Binder mutations against a Nitrospirota HEAT repeat protein

The target is a HEAT repeat domain-containing protein from Nitrospirota.

Target sequence: MKRFQDMETFTDEDVEAAIVRNEPDELHLVPLIVALASSDRSFAETVCIRLVSHLDGKVRGNAVTSLGHLARRFRILDSALVRPVIERALLDPDEYVRASAKSAADEIHQFLHWDIAGHIYG

Starting binder sequence: MLEYDEAFELILKLAKELFKEEDPEEKEKIMEEINEVIKKSGDPEKMKKDLEEIIQILEWLKQ

Modelled complex:
Amino acid sequence: MKRFQDMETFTDEDVEAAIVRNEPDELHLVPLIVALASSDRSFAETVCIRLVSHLDGKVRGNAVTSLGHLARRFRILDSALVRPVIERALLDPDEYVRASAKSAADEIHQFLHWDIAGHIYG
Amino acid sequence: MLEYDEAFELILKLAKELFKEEDPEEKEKIMEEINEVIKKSGDPEKMKKDLEEIIQILEWLKQ
């Protein structure tokens, strides 16, 4: 029986397989896993960006939350890619996505010192 | 009081230890330690939400 003991055993191949399977009940965890465990910021950021437009609100929201985790971990993100994503997520029709965006904006402000348009800090 | 990024790393470590531990008494001690880290984090509500995410991940990977 194969047991995963750590997030670090979740490979790039596992990420792609999960995206292809496209089952929201598991896929929503993938951006969180890569954001918390990957040593490759660019890869993790790309995975999150791919998923912020997903039809399922939990998948989108967790991808947005994961960008906040990357800000905390790496202290750097691609501003041109990430700012518009957070700004759009703050206006998302899904309440979970909007809450995720507020959390990510707070974390990005704390660790990267960005001010995201449309978000009130404090 | 712990800085949030330090508290987060402790919570992640403790959650992984909790999932490996088989002895109920030791599990309880780890849970108490987690609760103390949350309390010292400066933002306990956010830390609880982060912990819920970590637990969901570990449960899914364990399957």

All structures and binding outcomes here are computed predictions rather than measurements.

Trial 1 makes D5L and I54W in the starting binder, the first template (the best design so far), and predicted binding is much weaker. In the template, D5 on helix 1 forms a salt bridge with target R75 and rests against R72 and F111, while binder I54 on helix 3 only grazes target M7 and L36. The variant cannot be placed reliably, so lost charge pairing and crowding by tryptophan are only possible causes.

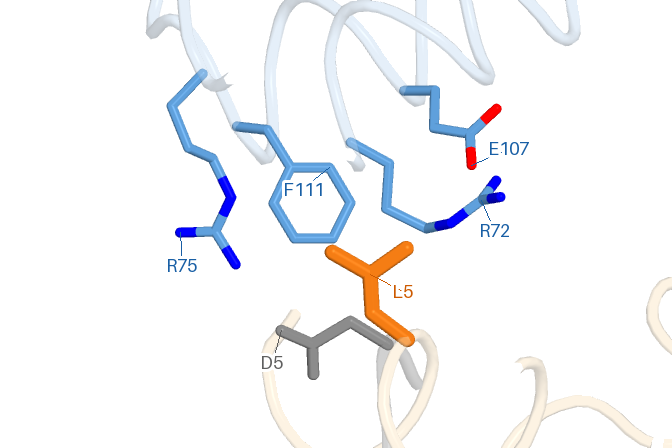
D5L laid onto the template's pose, with the old side chain gray, the new one orange, and target R72, R75, E107 and F111 blue. These views use one predicted model apiece and draw its polar contacts as dashes; the text follows the consensus of the predictions, so the two can differ.

Trial 2, D5P with L12F, gives far lower predicted affinity. Proline loses the salt bridge, merely brushing target R75, and may distort helix 1. Nearby, binder F8 comes away from target H69 and R72. Binder F12 meets target M7 just as leucine did, which makes proline the likelier cause.

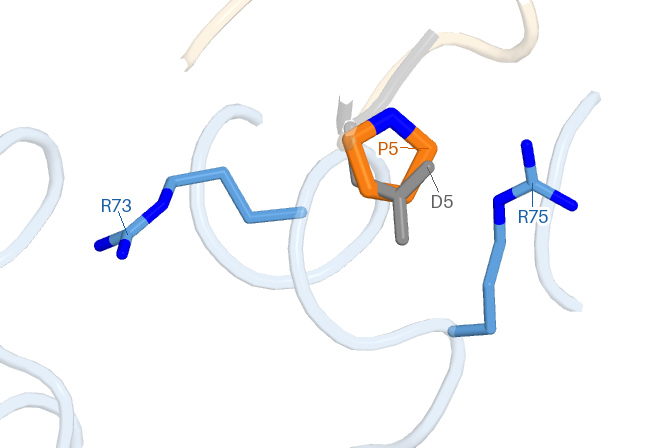
D5P near target R73 and R75, with the old binder laid onto the new pose.

Trial 3 combines G42L and L61M, and predicted binding is stronger. Binder position 42 lies in a loop with no lasting target contact either way. On helix 3, M61 keeps leucine's contacts with target F4, D6 and M7, gives up F10, and adds backbone-to-backbone hydrogen bonds with target R3 and F4. Binder Y4 also settles against target R72, E107 and F111, although binder K46 loses its salt bridge to E107. Flexible methionine may let the target's loop approach more closely, but neither mutation is tested alone. Both enter the template.

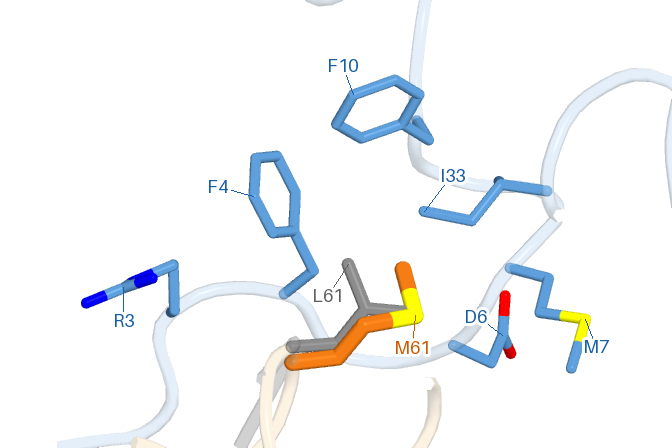
L61M among target R3, F4, D6, M7, F10 and I33.

With D5N and F8W in trial 4, predicted affinity drops sharply. Binder F8 on helix 1 had nestled among target L36, H69 and R72. The variant sits differently, with W8 touching target L36 and R73 and hydrogen bonding to the L36 backbone, and binder N5 against R73 with no salt bridge. A larger ring and a missing charge could each displace the helix.

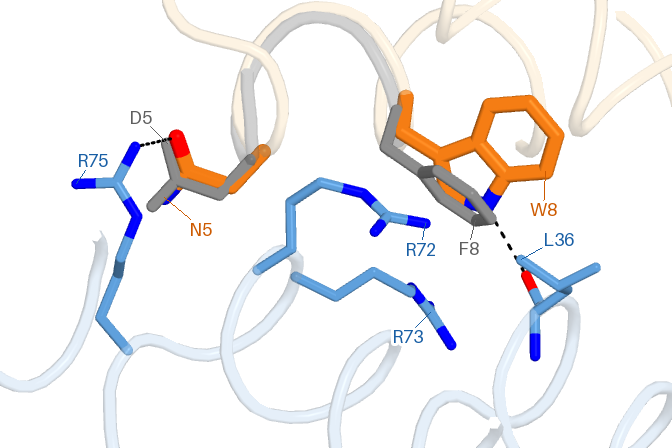
F8W and D5N near target L36, R72, R73 and R75, with the old binder laid onto the new pose.

Trial 5 introduces F8K and Q56M, which weaken predicted binding. Binder K8 hydrogen bonds to the backbone of target L36 but brings its positive charge close to target R73. The pose shifts, and binder Y4 leaves target E107 and F111. On helix 3, M56 adds target H28 to the existing L29 contact. That gain probably cannot offset replacing an aromatic ring with a charge that its surroundings repel.

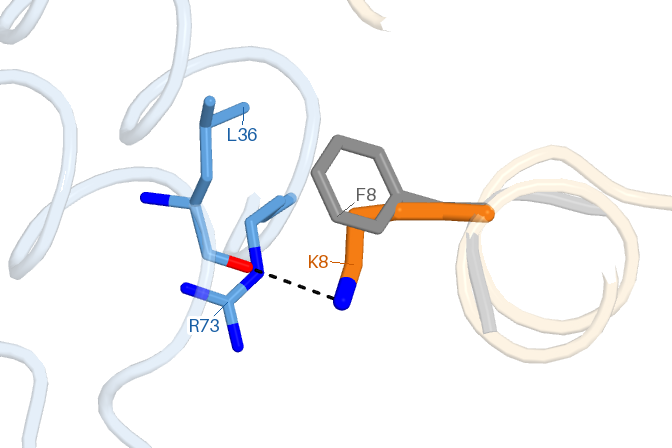
F8K beside target L36 and R73, with the old binder laid onto the new pose.

Trial 6 pairs D5E with Q63F, and predicted binding is far weaker. Binder E5 keeps the negative charge but holds none of aspartate's contacts, and binder F8 slips off target H69. At the binder's tip, F63 loses glutamine's faint contact with target R3. The inference is that side chain length matters at position 5 as well as charge, though Q63F may contribute.

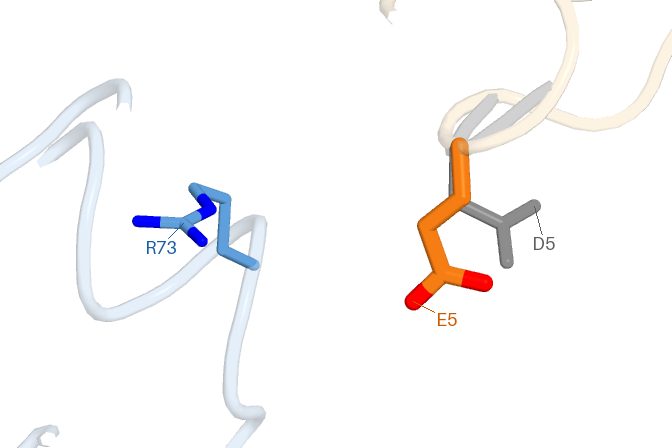
D5E and target R73, with the old binder laid onto the new pose.

Trial 7 makes E53H and M61Q, and predicted affinity is higher. On helix 3, H53 stays against target L32 and exchanges glutamate's hydrogen bond to target H69 for bonds to N62 and Y96. Histidine's ring can both pack and hydrogen bond, which plausibly suits this partly polar patch. Binder Q61 lies along target Q5 and D6 and bonds to the M7 backbone. Binder W60 gains a bond to the backbone of target F4 while leaving F10 and I33. The two mutations cannot be separated here, and both join the template.

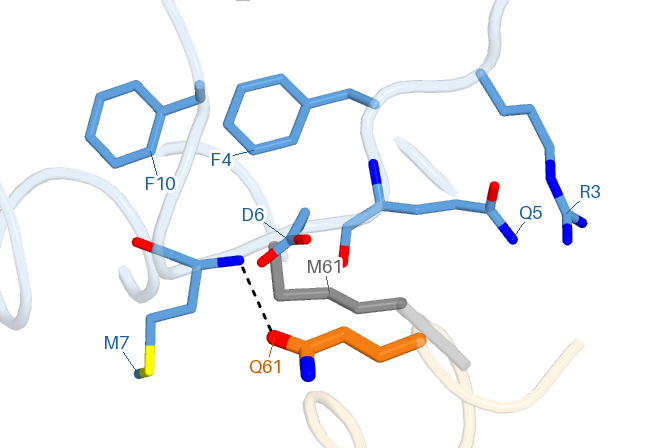
M61Q with target R3, F4, Q5, D6, M7 and F10.

In trial 8, Y4D and K16E lower predicted affinity greatly. Both sit on helix 1. Aspartate only skims target R72, Q110 and F111, where tyrosine had leaned on R72, E107 and F111. Binder E16 touches target F4 but loses lysine's salt bridge to target E8. Each mutation puts an acid where the old residue met a target glutamate, so repulsion is a reasonable guess.

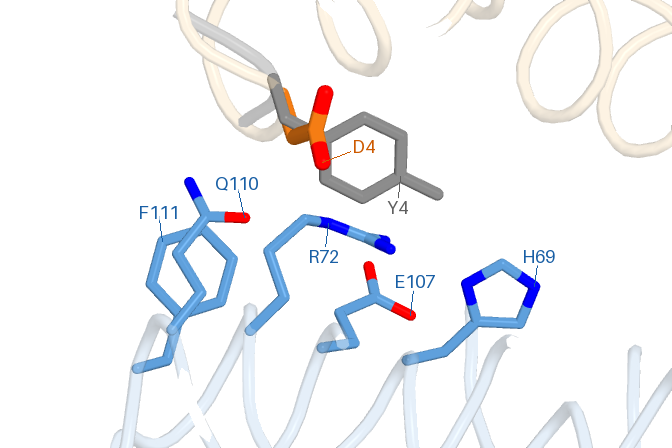
Y4D facing target H69, R72, E107, Q110 and F111.

Trial 9 tries K46R and Q61R, with much weaker predicted binding. On helix 3, K46 had a hydrogen bond to target S103 and a salt bridge to E107, regained in trial 7. Arginine still touches E107 but trades both bonds for a hydrogen bond to target Q110. Binder R61 bonds to target Q5 and T9 instead of the M7 backbone, and binder W60 loses its bond to target F4. The bulkier arginines find new partners, apparently at the cost of more useful ones.

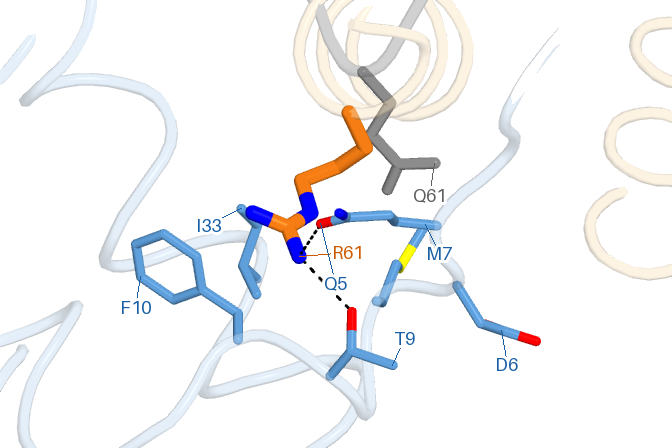
Q61R among target Q5, D6, M7, T9, F10 and I33.

For Y4M with Q61E, trial 10, predicted affinity is far lower. Binder M4 makes only glancing contact with target R72 and Q110 and none with F111. Binder E61 keeps the bond to the backbone of target M7 but sets a negative charge beside target D6, and binder W60 again loses its bond to target F4. Either end of the interface could be responsible.

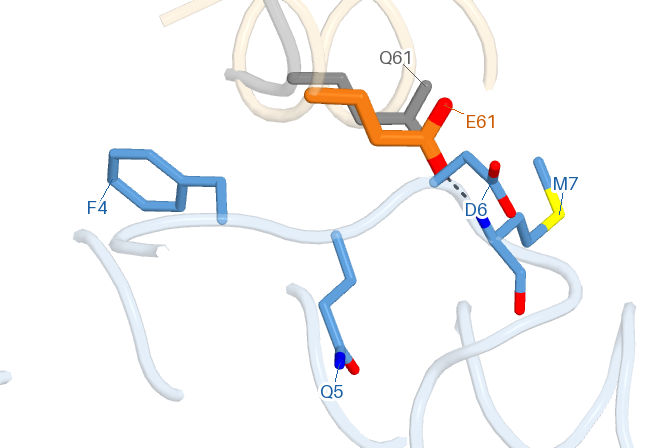
Q61E alongside target F4, Q5, D6 and M7.

Trial 11 brings Y4K and K46H, and predicted binding weakens. Binder K4 touches the same target residues as tyrosine did: R72, E107 and F111. Binder H46 stays against target S103 and E107 but forms neither the hydrogen bond nor the salt bridge. Histidine is shorter than lysine and mostly neutral, which may explain the decline, as might the new charge near target R72.

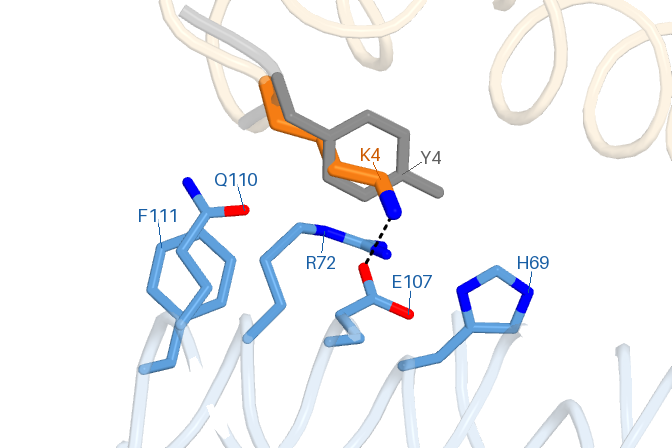
Y4K with target H69, R72, E107, Q110 and F111.

Trial 12, E3L plus E9K, makes predicted binding much weaker. Binder E3, in a loop, hardly reaches target Q110, whereas binder E9 on helix 1 forms a salt bridge with target R72. No dependable pose emerges for the variant, but reversing a charge opposite arginine is the more obvious suspect.

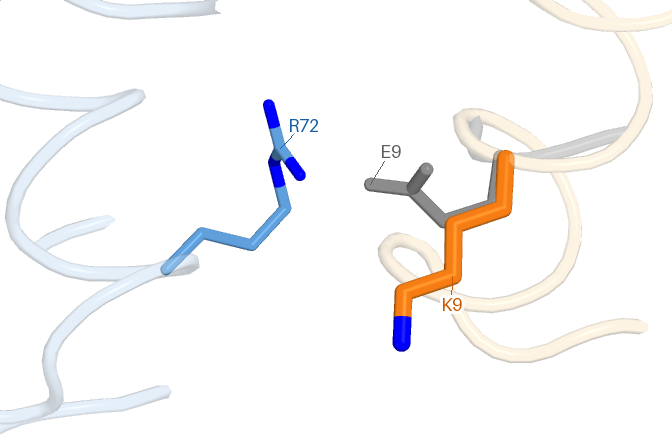
E9K laid onto the template's pose next to target R72.

Trial 13 combines F8K with Q63N, and predicted affinity falls steeply. The mutations remove the ring lying against target L36, H69 and R72 and shorten the terminal glutamine, which in this template hydrogen bonds to target R3. The variant's placement is too uncertain to read contacts from, though the result fits the idea that lysine is a poor substitute for binder F8.

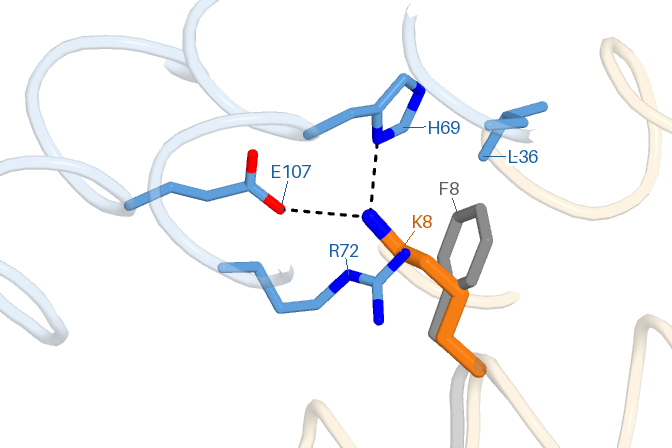
F8K with target L36, H69, R72 and E107.

Trial 14 makes Y4A and Q61M, giving stronger predicted binding. Of tyrosine's contacts, binder A4 keeps only target F111. Binder M61 gives up glutamine's hydrogen bond and tucks against target F4, D6, M7 and I33. Binder I57 now meets target L29, and binder W60 rests on target F4 instead of bonding to its backbone. Better nonpolar packing may outweigh the polar costs, which include binder K46 losing its bond to target S103 and nearing R72. Alanine's own effect is not isolated. Both mutations are carried into the template.

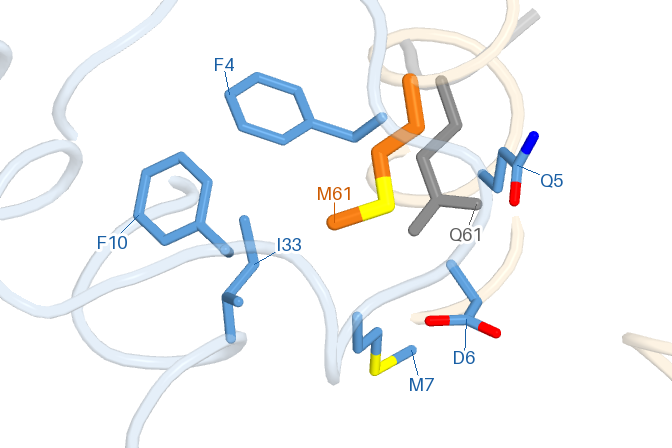
Q61M among target F4, Q5, D6, M7, F10 and I33.

With E26K and I54L in trial 15, predicted affinity is lower. Binder position 26 on helix 2 has no persistent target contact before or after, and binder L54 grazes target M7 and L36 just as isoleucine did. The contacts do not explain this result.

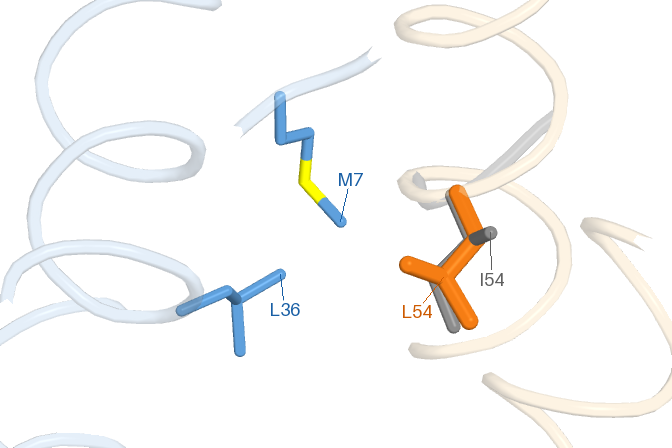
I54L near target M7 and L36.

Trial 16 pairs F19A with E26K, and predicted binding is essentially unchanged. Neither binder position, on helix 1 and helix 2 respectively, engages the target steadily in either form. This points tentatively to I54L as the cause of the previous decline. The template stays as it is.

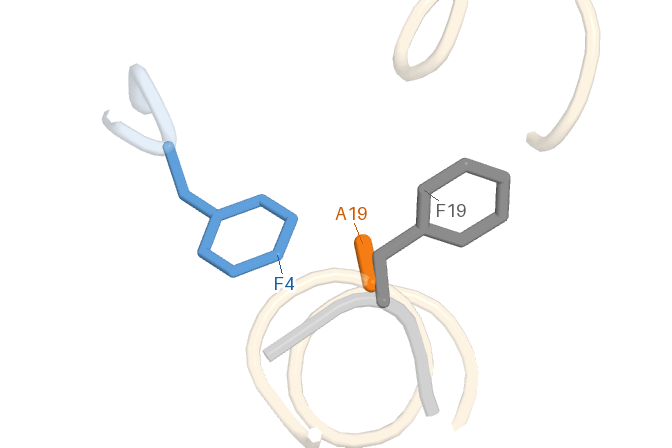
F19A shown with target F4.

Trial 17 makes H53E and W60Y, and predicted affinity is much lower. Binder E53 returns to bonding with target H69 in place of N62 and Y96. Binder Y60 keeps target F10, E26, L29 and I33 and adds a hydrogen bond to E26, but loses target F4. Binder I57 and M61 also lose target L29 and I33 respectively. The smaller ring may loosen this nonpolar cluster, though losing histidine could matter as much.

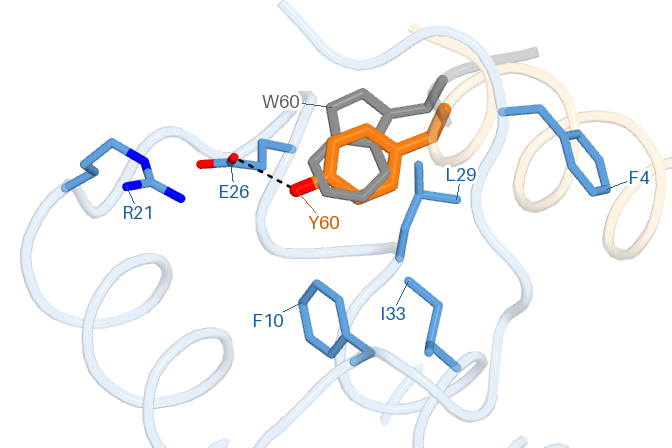
W60Y among target F4, F10, R21, E26, L29 and I33.

The best design overall is the template from trial 14. It differs from the start by Y4A, G42L, E53H and L61M, and has a confidently modelled interface and much stronger predicted binding.

Final binder sequence: MLEADEAFELILKLAKELFKEEDPEEKEKIMEEINEVIKKSLDPEKMKKDLEHIIQILEWMKQ

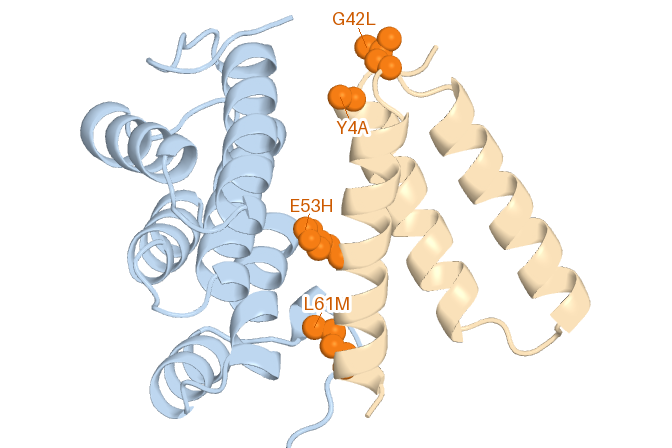
The whole final complex, with the target pale blue, the binder pale orange and the side chains that differ from the start as orange spheres.

The predictions favor a nonpolar cluster on binder helix 3: I57, a large aromatic at W60 and a flexible M61, together covering target F4, M7, F10, L29, L32 and I33. On the same helix they favor histidine at 53, bonding to target N62 and Y96, and lysine at 46, pairing with target E107. On helix 1 they favor a short acid at 5 for target R75, phenylalanine at 8 against target L36, H69 and R72, and keeping the charges of binder E9 and K16. Alanine is enough at binder position 4, where it touches target F111.

They argue against replacing binder D5, even with glutamate, and against lysine or tryptophan at 8, charge reversal at 9 or 16, arginine or histidine at 46, a charged residue at 61, and leucine or tryptophan at 54. Because every trial changes two residues, each of these single-position preferences remains an inference.